# A minibinder at the tryptophan site of a START-like domain

A tryptophan on a strand of the target, a START-like domain-containing protein from Flavobacteriales, offered its broad ring as a resting place for a 65-residue minibinder. The site continued across a helical face to a patch of acidic side chains.

Target sequence: MIVMVKFELEYPVKSSVKVLYDSLIDSSKLTEWFCDEITLYDNGKKMEFFWEGSGQLASIVGKKDKQFIRFQWDDDEDDTYFEMRIQIDEITNDVALLITDFAEEDEVEESKMLWDNQIRDLFITLGA

Starting binder: NDDEDEFDDIKDMLARADSAAAARVRRLAKRFFGGKNPRAARLAAQGNMGLLLLLVIKRYKKSQQ

Structure prediction before any mutation:
Amino acid sequence: MIVMVKFELEYPVKSSVKVLYDSLIDSSKLTEWFCDEITLYDNGKKMEFFWEGSGQLASIVGKKDKQFIRFQWDDDEDDTYFEMRIQIDEITNDVALLITDFAEEDEVEESKMLWDNQIRDLFITLGA
Amino acid sequence: NDDEDEFDDIKDMLARADSAAAARVRRLAKRFFGGKNPRAARLAAQGNMGLLLLLVIKRYKKSQQ
């Protein structure tokens, strides 16, 4: 029996909202931290992310400028997704990157470690 | 069995930082996921062979049920 569970991660980040958001949506920026190469399809509504020559196709299923982008893997047949969202603390103006993702229950911890490593790479590219 | 023996061999190789372990884990991941698992692809790209092997082992255990 496969049980997909939603999980969230929060990463404080020292970056402007514009710079951070550009790194989440721009294919030339995404290849600096998220994957090796990207091919765009459907007027940019689909991205194929390559890791070591292996292509994984995703559709952009939602986005809002300087707020979030949400992807759905093309091979997923349920209502799962992964989302990268910018949150600003209204009092301190601190910026955080929120990750929402789905995984099988027994793979959630590995998925969190995977994100930790990729977000560390993102912060390196941002100078954070 | 042969798969479980290979997992144990690779765990030993990883524990002693044997550089040949990576190729073996990548071959296992290709066999178990067929190149169509985004998480496996991302772990492989990170060079995180310990977590990738763990993912393979979990898929193997599910296939035994």

Every structure and binding outcome here was computed, and nothing was measured. In the starting model, binder helix 3 lay against that tryptophan, W51, and target L114, while helix 4 ran past target M113 toward E104, D106, E107 and E110. Each candidate carried one swap made on the running best, initially the starting binder.

## Helices 3 and 4 on the target's helical face

The first candidate carried L51R, replacing a helix 4 leucine that rested on target M113. In the prediction, this variant behaved as a compromised binder and was set aside. The arginine lay against target E110 instead, while binder L54 lost its contact there. Binder N37 gained a backbone hydrogen bond to target Q56, and binder K58 a salt bridge to target E104. Confining a long, charged side chain here may have cost more than those gains returned.

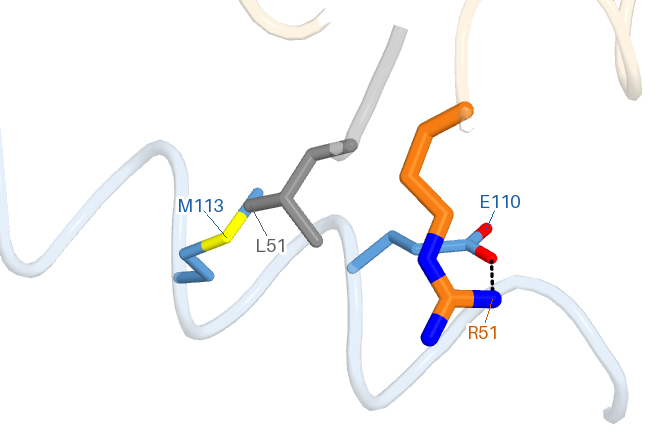
L51R beside target E110 and M113, with the old side chain in gray, the new one in orange and target residues in blue. These views use one predicted model apiece and draw its polar contacts as dashes; the description keeps to bonds found in a majority of the models.

R42D changed a helix 3 arginine that lay against target W51, L114 and W115 and hydrogen-bonded to Q118. Due to this swap, the modelled interaction was severely undermined. The binder could no longer be placed reliably. Aspartate was probably too short to span these residues, and its negative charge is a poor match for tryptophan ring faces.

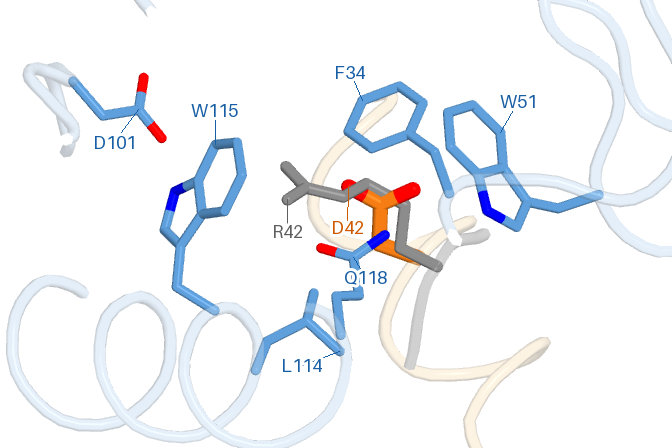
R42D with target W51, L114, W115 and Q118.

R42H put histidine in place of the same arginine, between target W51 and Q118. The forecast for R42H on the target: probable impairment, and a large one. No trustworthy pose emerged. Histidine can stack and form hydrogen bonds, but its compact, mostly neutral ring presumably could not reproduce arginine's reach.

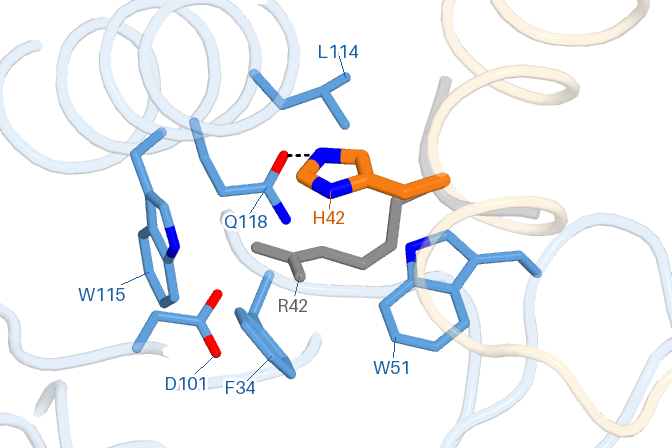
R42H among target F34, W51, L114, W115 and Q118.

L54N replaced a helix 4 leucine that leaned on target E110. Following this swap, the binder was expected to hold the target about as tightly as the running best, which stayed unchanged. The asparagine only grazed E110, and binder A45 picked up contact with target E52. Leucine's packing against a charged side chain had apparently contributed little.

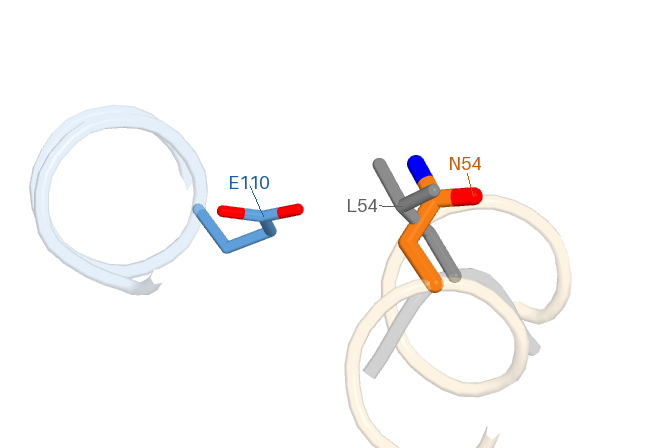
L54N next to target E110.

R42L exchanged the arginine touching target W51, L114, W115 and Q118 for a purely nonpolar side chain. The prediction flagged R42L as probably far looser than the running best. The complex had no dependable arrangement. Leucine might have suited the nonpolar neighbors, but it is shorter and cannot hydrogen-bond to Q118, suggesting that hydrophobicity alone was insufficient.

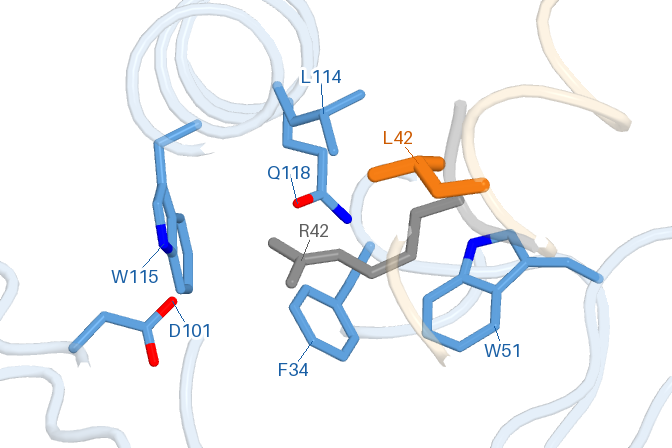
R42L with target W51, L114, W115 and Q118 nearby.

R39E reversed the charge of another helix 3 arginine, which formed a salt bridge with target E107, hydrogen-bonded to S111 and the F102 backbone, and touched L114. The predicted affinity conferred by R39E trailed that of the running best by a wide margin. The binder's position became uncertain. Glutamate cannot donate arginine's hydrogen bonds and was probably repelled by target E107.

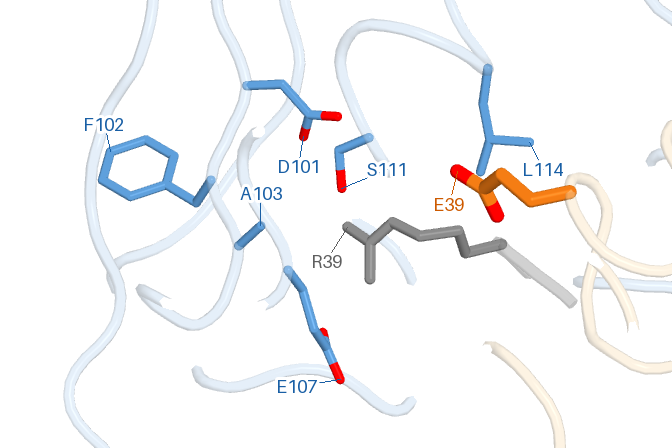
R39E with target F102, E107, S111 and L114.

## The acidic patch and the tryptophan-bearing strands

K62R altered a lysine late in helix 4 that formed salt bridges with target E104, D106 and E107. This variant behaved as an improved binder in the model and became the running best. The arginine kept the bridges to D106 and E107 and lay against target I2 and E104. Binder R39 also gained contact with target A103 and a bridge to E104, and binder A45 met target E52. The broader guanidinium group likely added packing surface while preserving the positive charge.

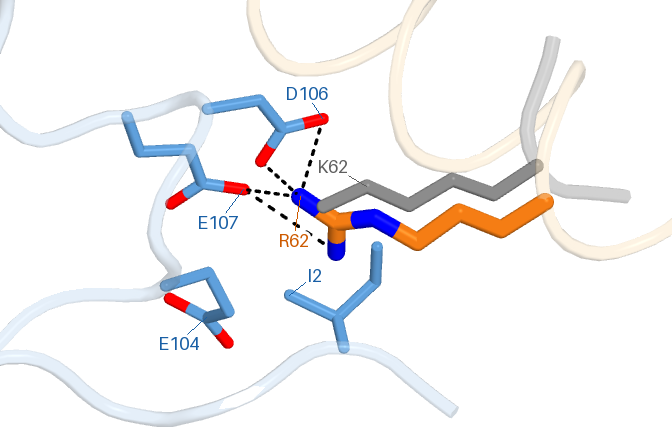
K62R with target I2, E104, D106 and E107.

With K62R carried forward, P38S replaced a proline at the start of helix 3 that sat against target Q56 and W73. Due to P38S, the predicted interaction was undermined, so proline stayed. Serine touched the same residues, leaving the loss unexplained by contacts. Proline's ring may have steadied the helix start or offered W73 a better nonpolar surface.

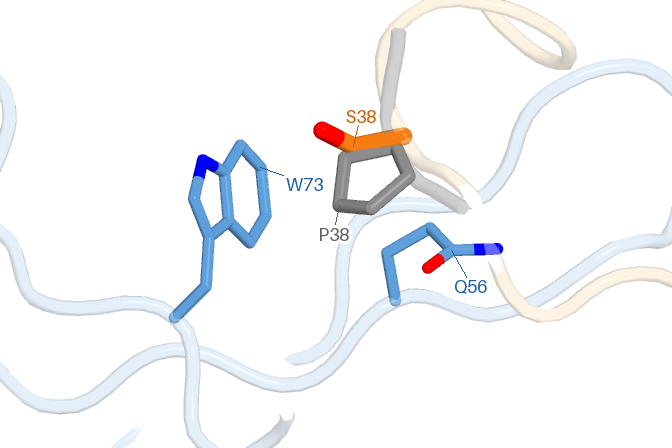
P38S beside target Q56 and W73.

R42Q substituted glutamine for the arginine that packed against target W51, L114 and W115 and bonded to Q118. The computed verdict for R42Q on the target: probable impairment. Glutamine preserved a defined pose, the W51 and L114 contacts and the Q118 hydrogen bond, but lost W115. Binder Q46 also lost its bond to the target L114 backbone. A flexible chain with a polar tip seemed to imitate arginine in part, though without its full length or charge.

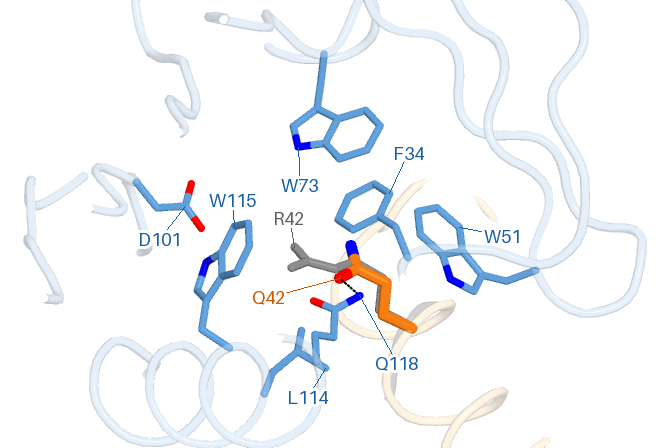
R42Q among target W51, W73, L114, W115 and Q118.

R42Y placed tyrosine where that arginine met the target's W51, W115 and Q118. Following this swap, the binder was predicted to bind far less tightly. No credible pose was found. Although tyrosine is long and has a polar tip, its rigid ring probably could not follow the path of a flexible chain.

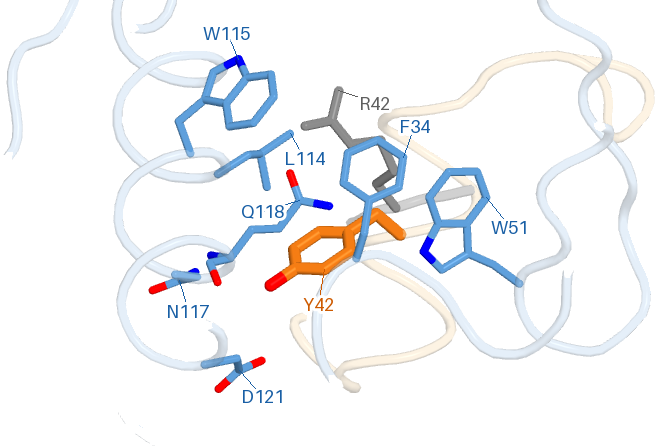
R42Y with target W51, L114, W115, N117 and Q118.

A41K lengthened a helix 3 alanine that touched target W51. This candidate was flagged as probably indistinguishable from the running best in predicted binding, and was not kept. Lysine retained W51 and hydrogen-bonded to target S54, Q56 and the G55 backbone, while binder G35 lost its backbone bond to Q56. That loss, with the cost of ordering a lysine, may have cancelled the gains.

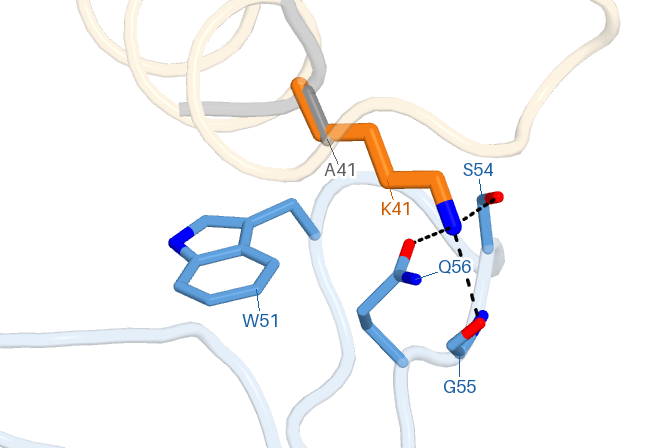
A41K alongside target W51, S54, G55 and Q56.

R39V shortened the arginine that now bridged target E104 and E107, touched A103, and bonded to S111 and the F102 backbone. The computed affinity conferred by R39V trailed that of the running best. Valine touched only target L114. Binder R62 gained a bridge to E104, but this apparently could not make up for the missing polar network.

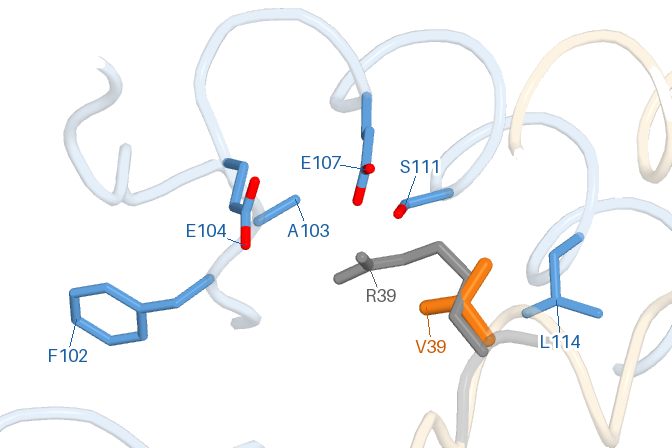
R39V with target F102, E104, E107, S111 and L114.

## The helical face and the binder's loops

L51P put proline in place of the leucine on target M113, early in helix 4. In the prediction, the variant behaved as an improved binder, and L51P joined K62R in the running best. Proline rested on target E110, binder N37 gained a backbone bond to target Q56, and binder K58 bridged to target E104. Binder L54 left E110, and binder R39 lost its E104 bridge. L51R had produced much the same shifts with the opposite outcome, so contacts alone did not explain the gain. A compact, rigid residue, often tolerated near a helix start, may have seated the helix more favorably than leucine or arginine.

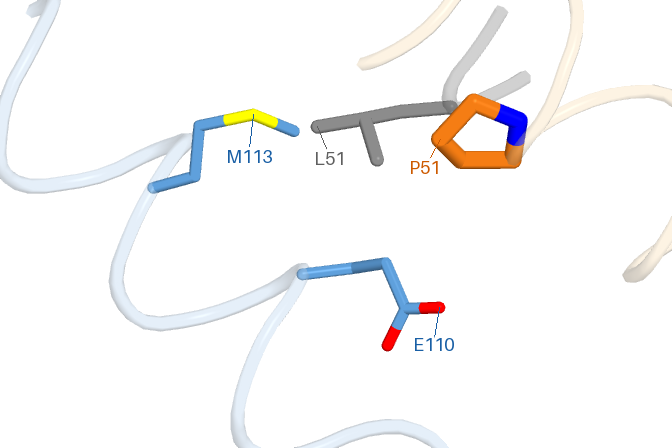
L51P beside target E110 and M113.

R39V was then made on this new background, where the arginine touched target A103, bridged E107, and bonded to S111 and the F102 backbone. Due to the swap, the modelled interaction was greatly undermined. Valine merely brushed target S111 and L114, binder P51 shifted from target E110 to M113, and binder N37 lost its bond to target Q56. The penalty was larger than before, perhaps because the seating adopted with proline depended on R39.

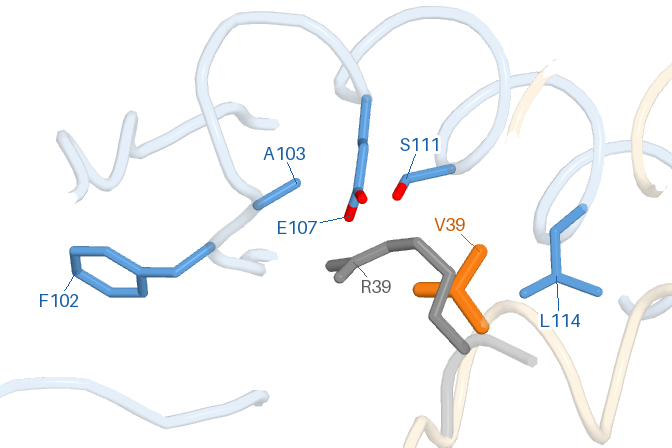
R39V with target F102, A103, E107, S111 and L114.

N48V changed an asparagine that touched target M113 from the loop between helices 3 and 4. The forecast for N48V on the target: probable severe impairment. The binder could not be positioned with any certainty, so no new contacts could be read. Asparagine adopts turn conformations that beta-branched valine resists, and the swap may have distorted the link between the binding helices.

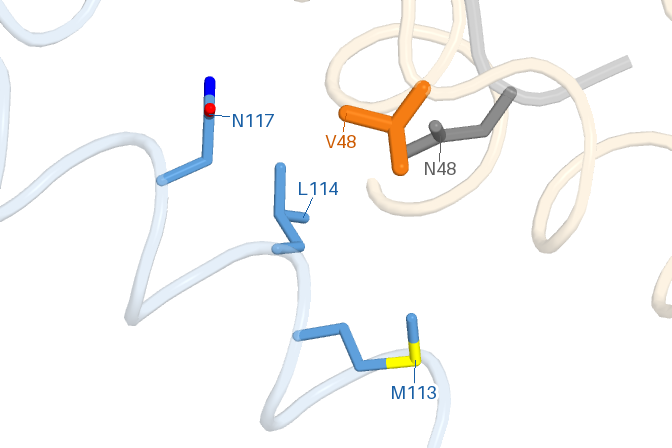
N48V near target M113, L114 and N117.

N37S altered the loop residue just before helix 3, whose backbone hydrogen-bonded to target Q56. Following N37S, the binder was expected to bind about as tightly as the running best, and asparagine was retained. Serine made the same bond, which plausibly survived because it relied on the main chain.

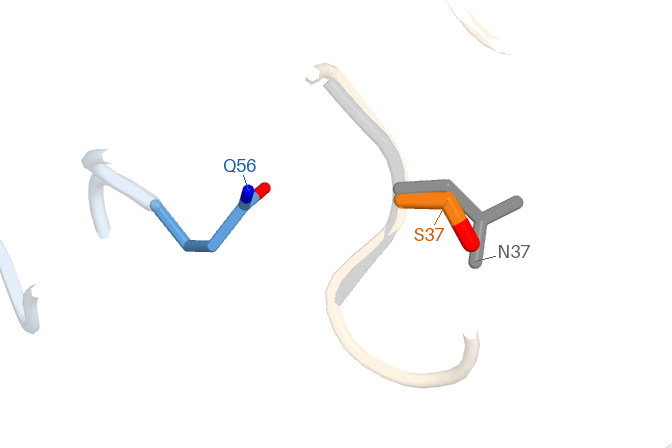
N37S next to target Q56.

## The charges around target E107

K58A trimmed a helix 4 lysine that by now formed salt bridges with target E104, D106 and E107. The prediction flagged K58A as probably much looser than the running best. Alanine scarcely reached D106 and E107, binder P51 slid from target E110 to M113, and binder N37 let go of target Q56. The lysine's charge likely held helix 4 against the acidic patch, with effects across the interface.

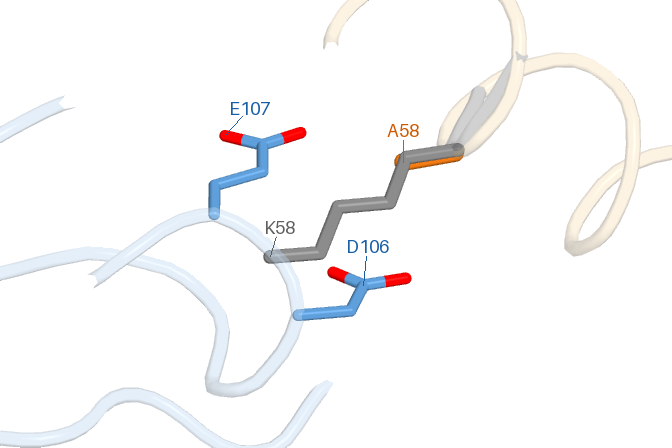
K58A with target D106 and E107, the old binder laid onto the new pose.

R39L introduced leucine at the arginine that engaged target F102, A103, E107 and S111. The predicted affinity conferred by R39L fell short of that of the running best. Leucine still lay against E107, but without the salt bridge or hydrogen bonds. Its extra reach over valine may have preserved enough packing to soften the loss.

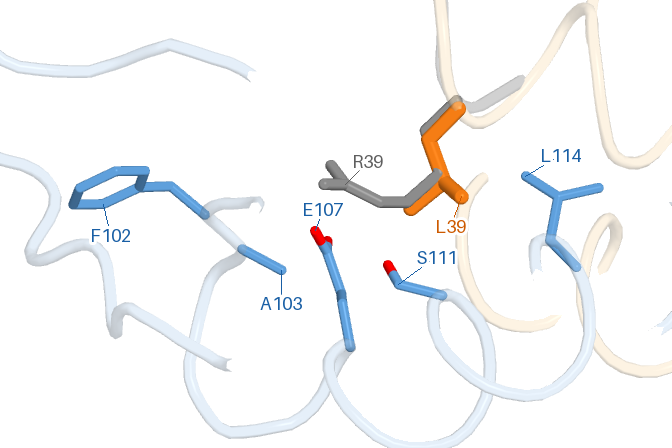
R39L among target F102, A103, E107 and S111.

R39T replaced the same arginine, with its bridge to target E107 and bonds to F102 and S111, by a small polar residue. This variant behaved as a badly compromised binder in the model. Threonine made no lasting contact with the target, presumably because its hydroxyl sat too close to the binder's backbone to reach arginine's partners.

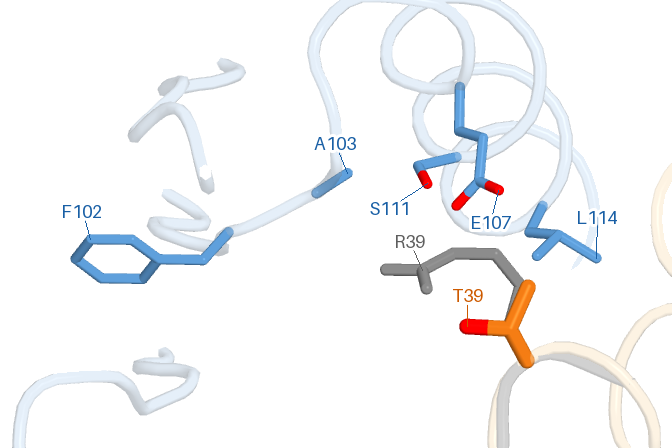
R39T with target F102, A103, E107, S111 and L114.

## The whole interface

The best design overall combined L51P+K62R. Its predicted binding was far better than that of the starting binder, and its interface was modelled with confidence.

Final binder: NDDEDEFDDIKDMLARADSAAAARVRRLAKRFFGGKNPRAARLAAQGNMGPLLLLVIKRYKRSQQ

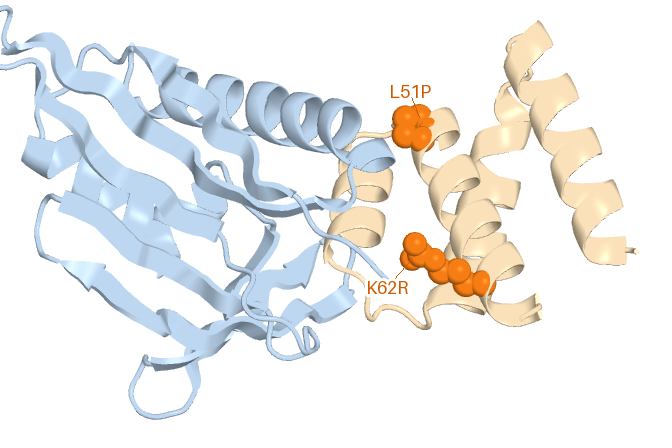
The final complex, with the target in pale blue, the binder in pale orange and the L51P+K62R side chains as orange spheres.

The predictions favored a helix 3 anchored by long, flexible, positive side chains. Binder R42 lay across target W51 and L114 to bond with Q118, while binder R39 tied together target E107, S111 and the F102 backbone. Every replacement tried at either position lost ground. On helix 4, they favored positive charge facing the acidic patch, with lysine at 58 and arginine at 62, the latter ending up against target I2 and bridged to E104.

They also favored residues likely to set the binder's backbone shape: proline at 38 and 51, and asparagine at 48. Binder positions 37, 41 and 54 each tolerated the swap tried, though even added hydrogen bonds at 41 brought no predicted gain. The choices to avoid, by these predictions, were acidic, short or purely nonpolar side chains at 39 and 42, rings at 42, serine at 38, valine at 48, arginine at 51, and removal of the long, charged side chain at 58.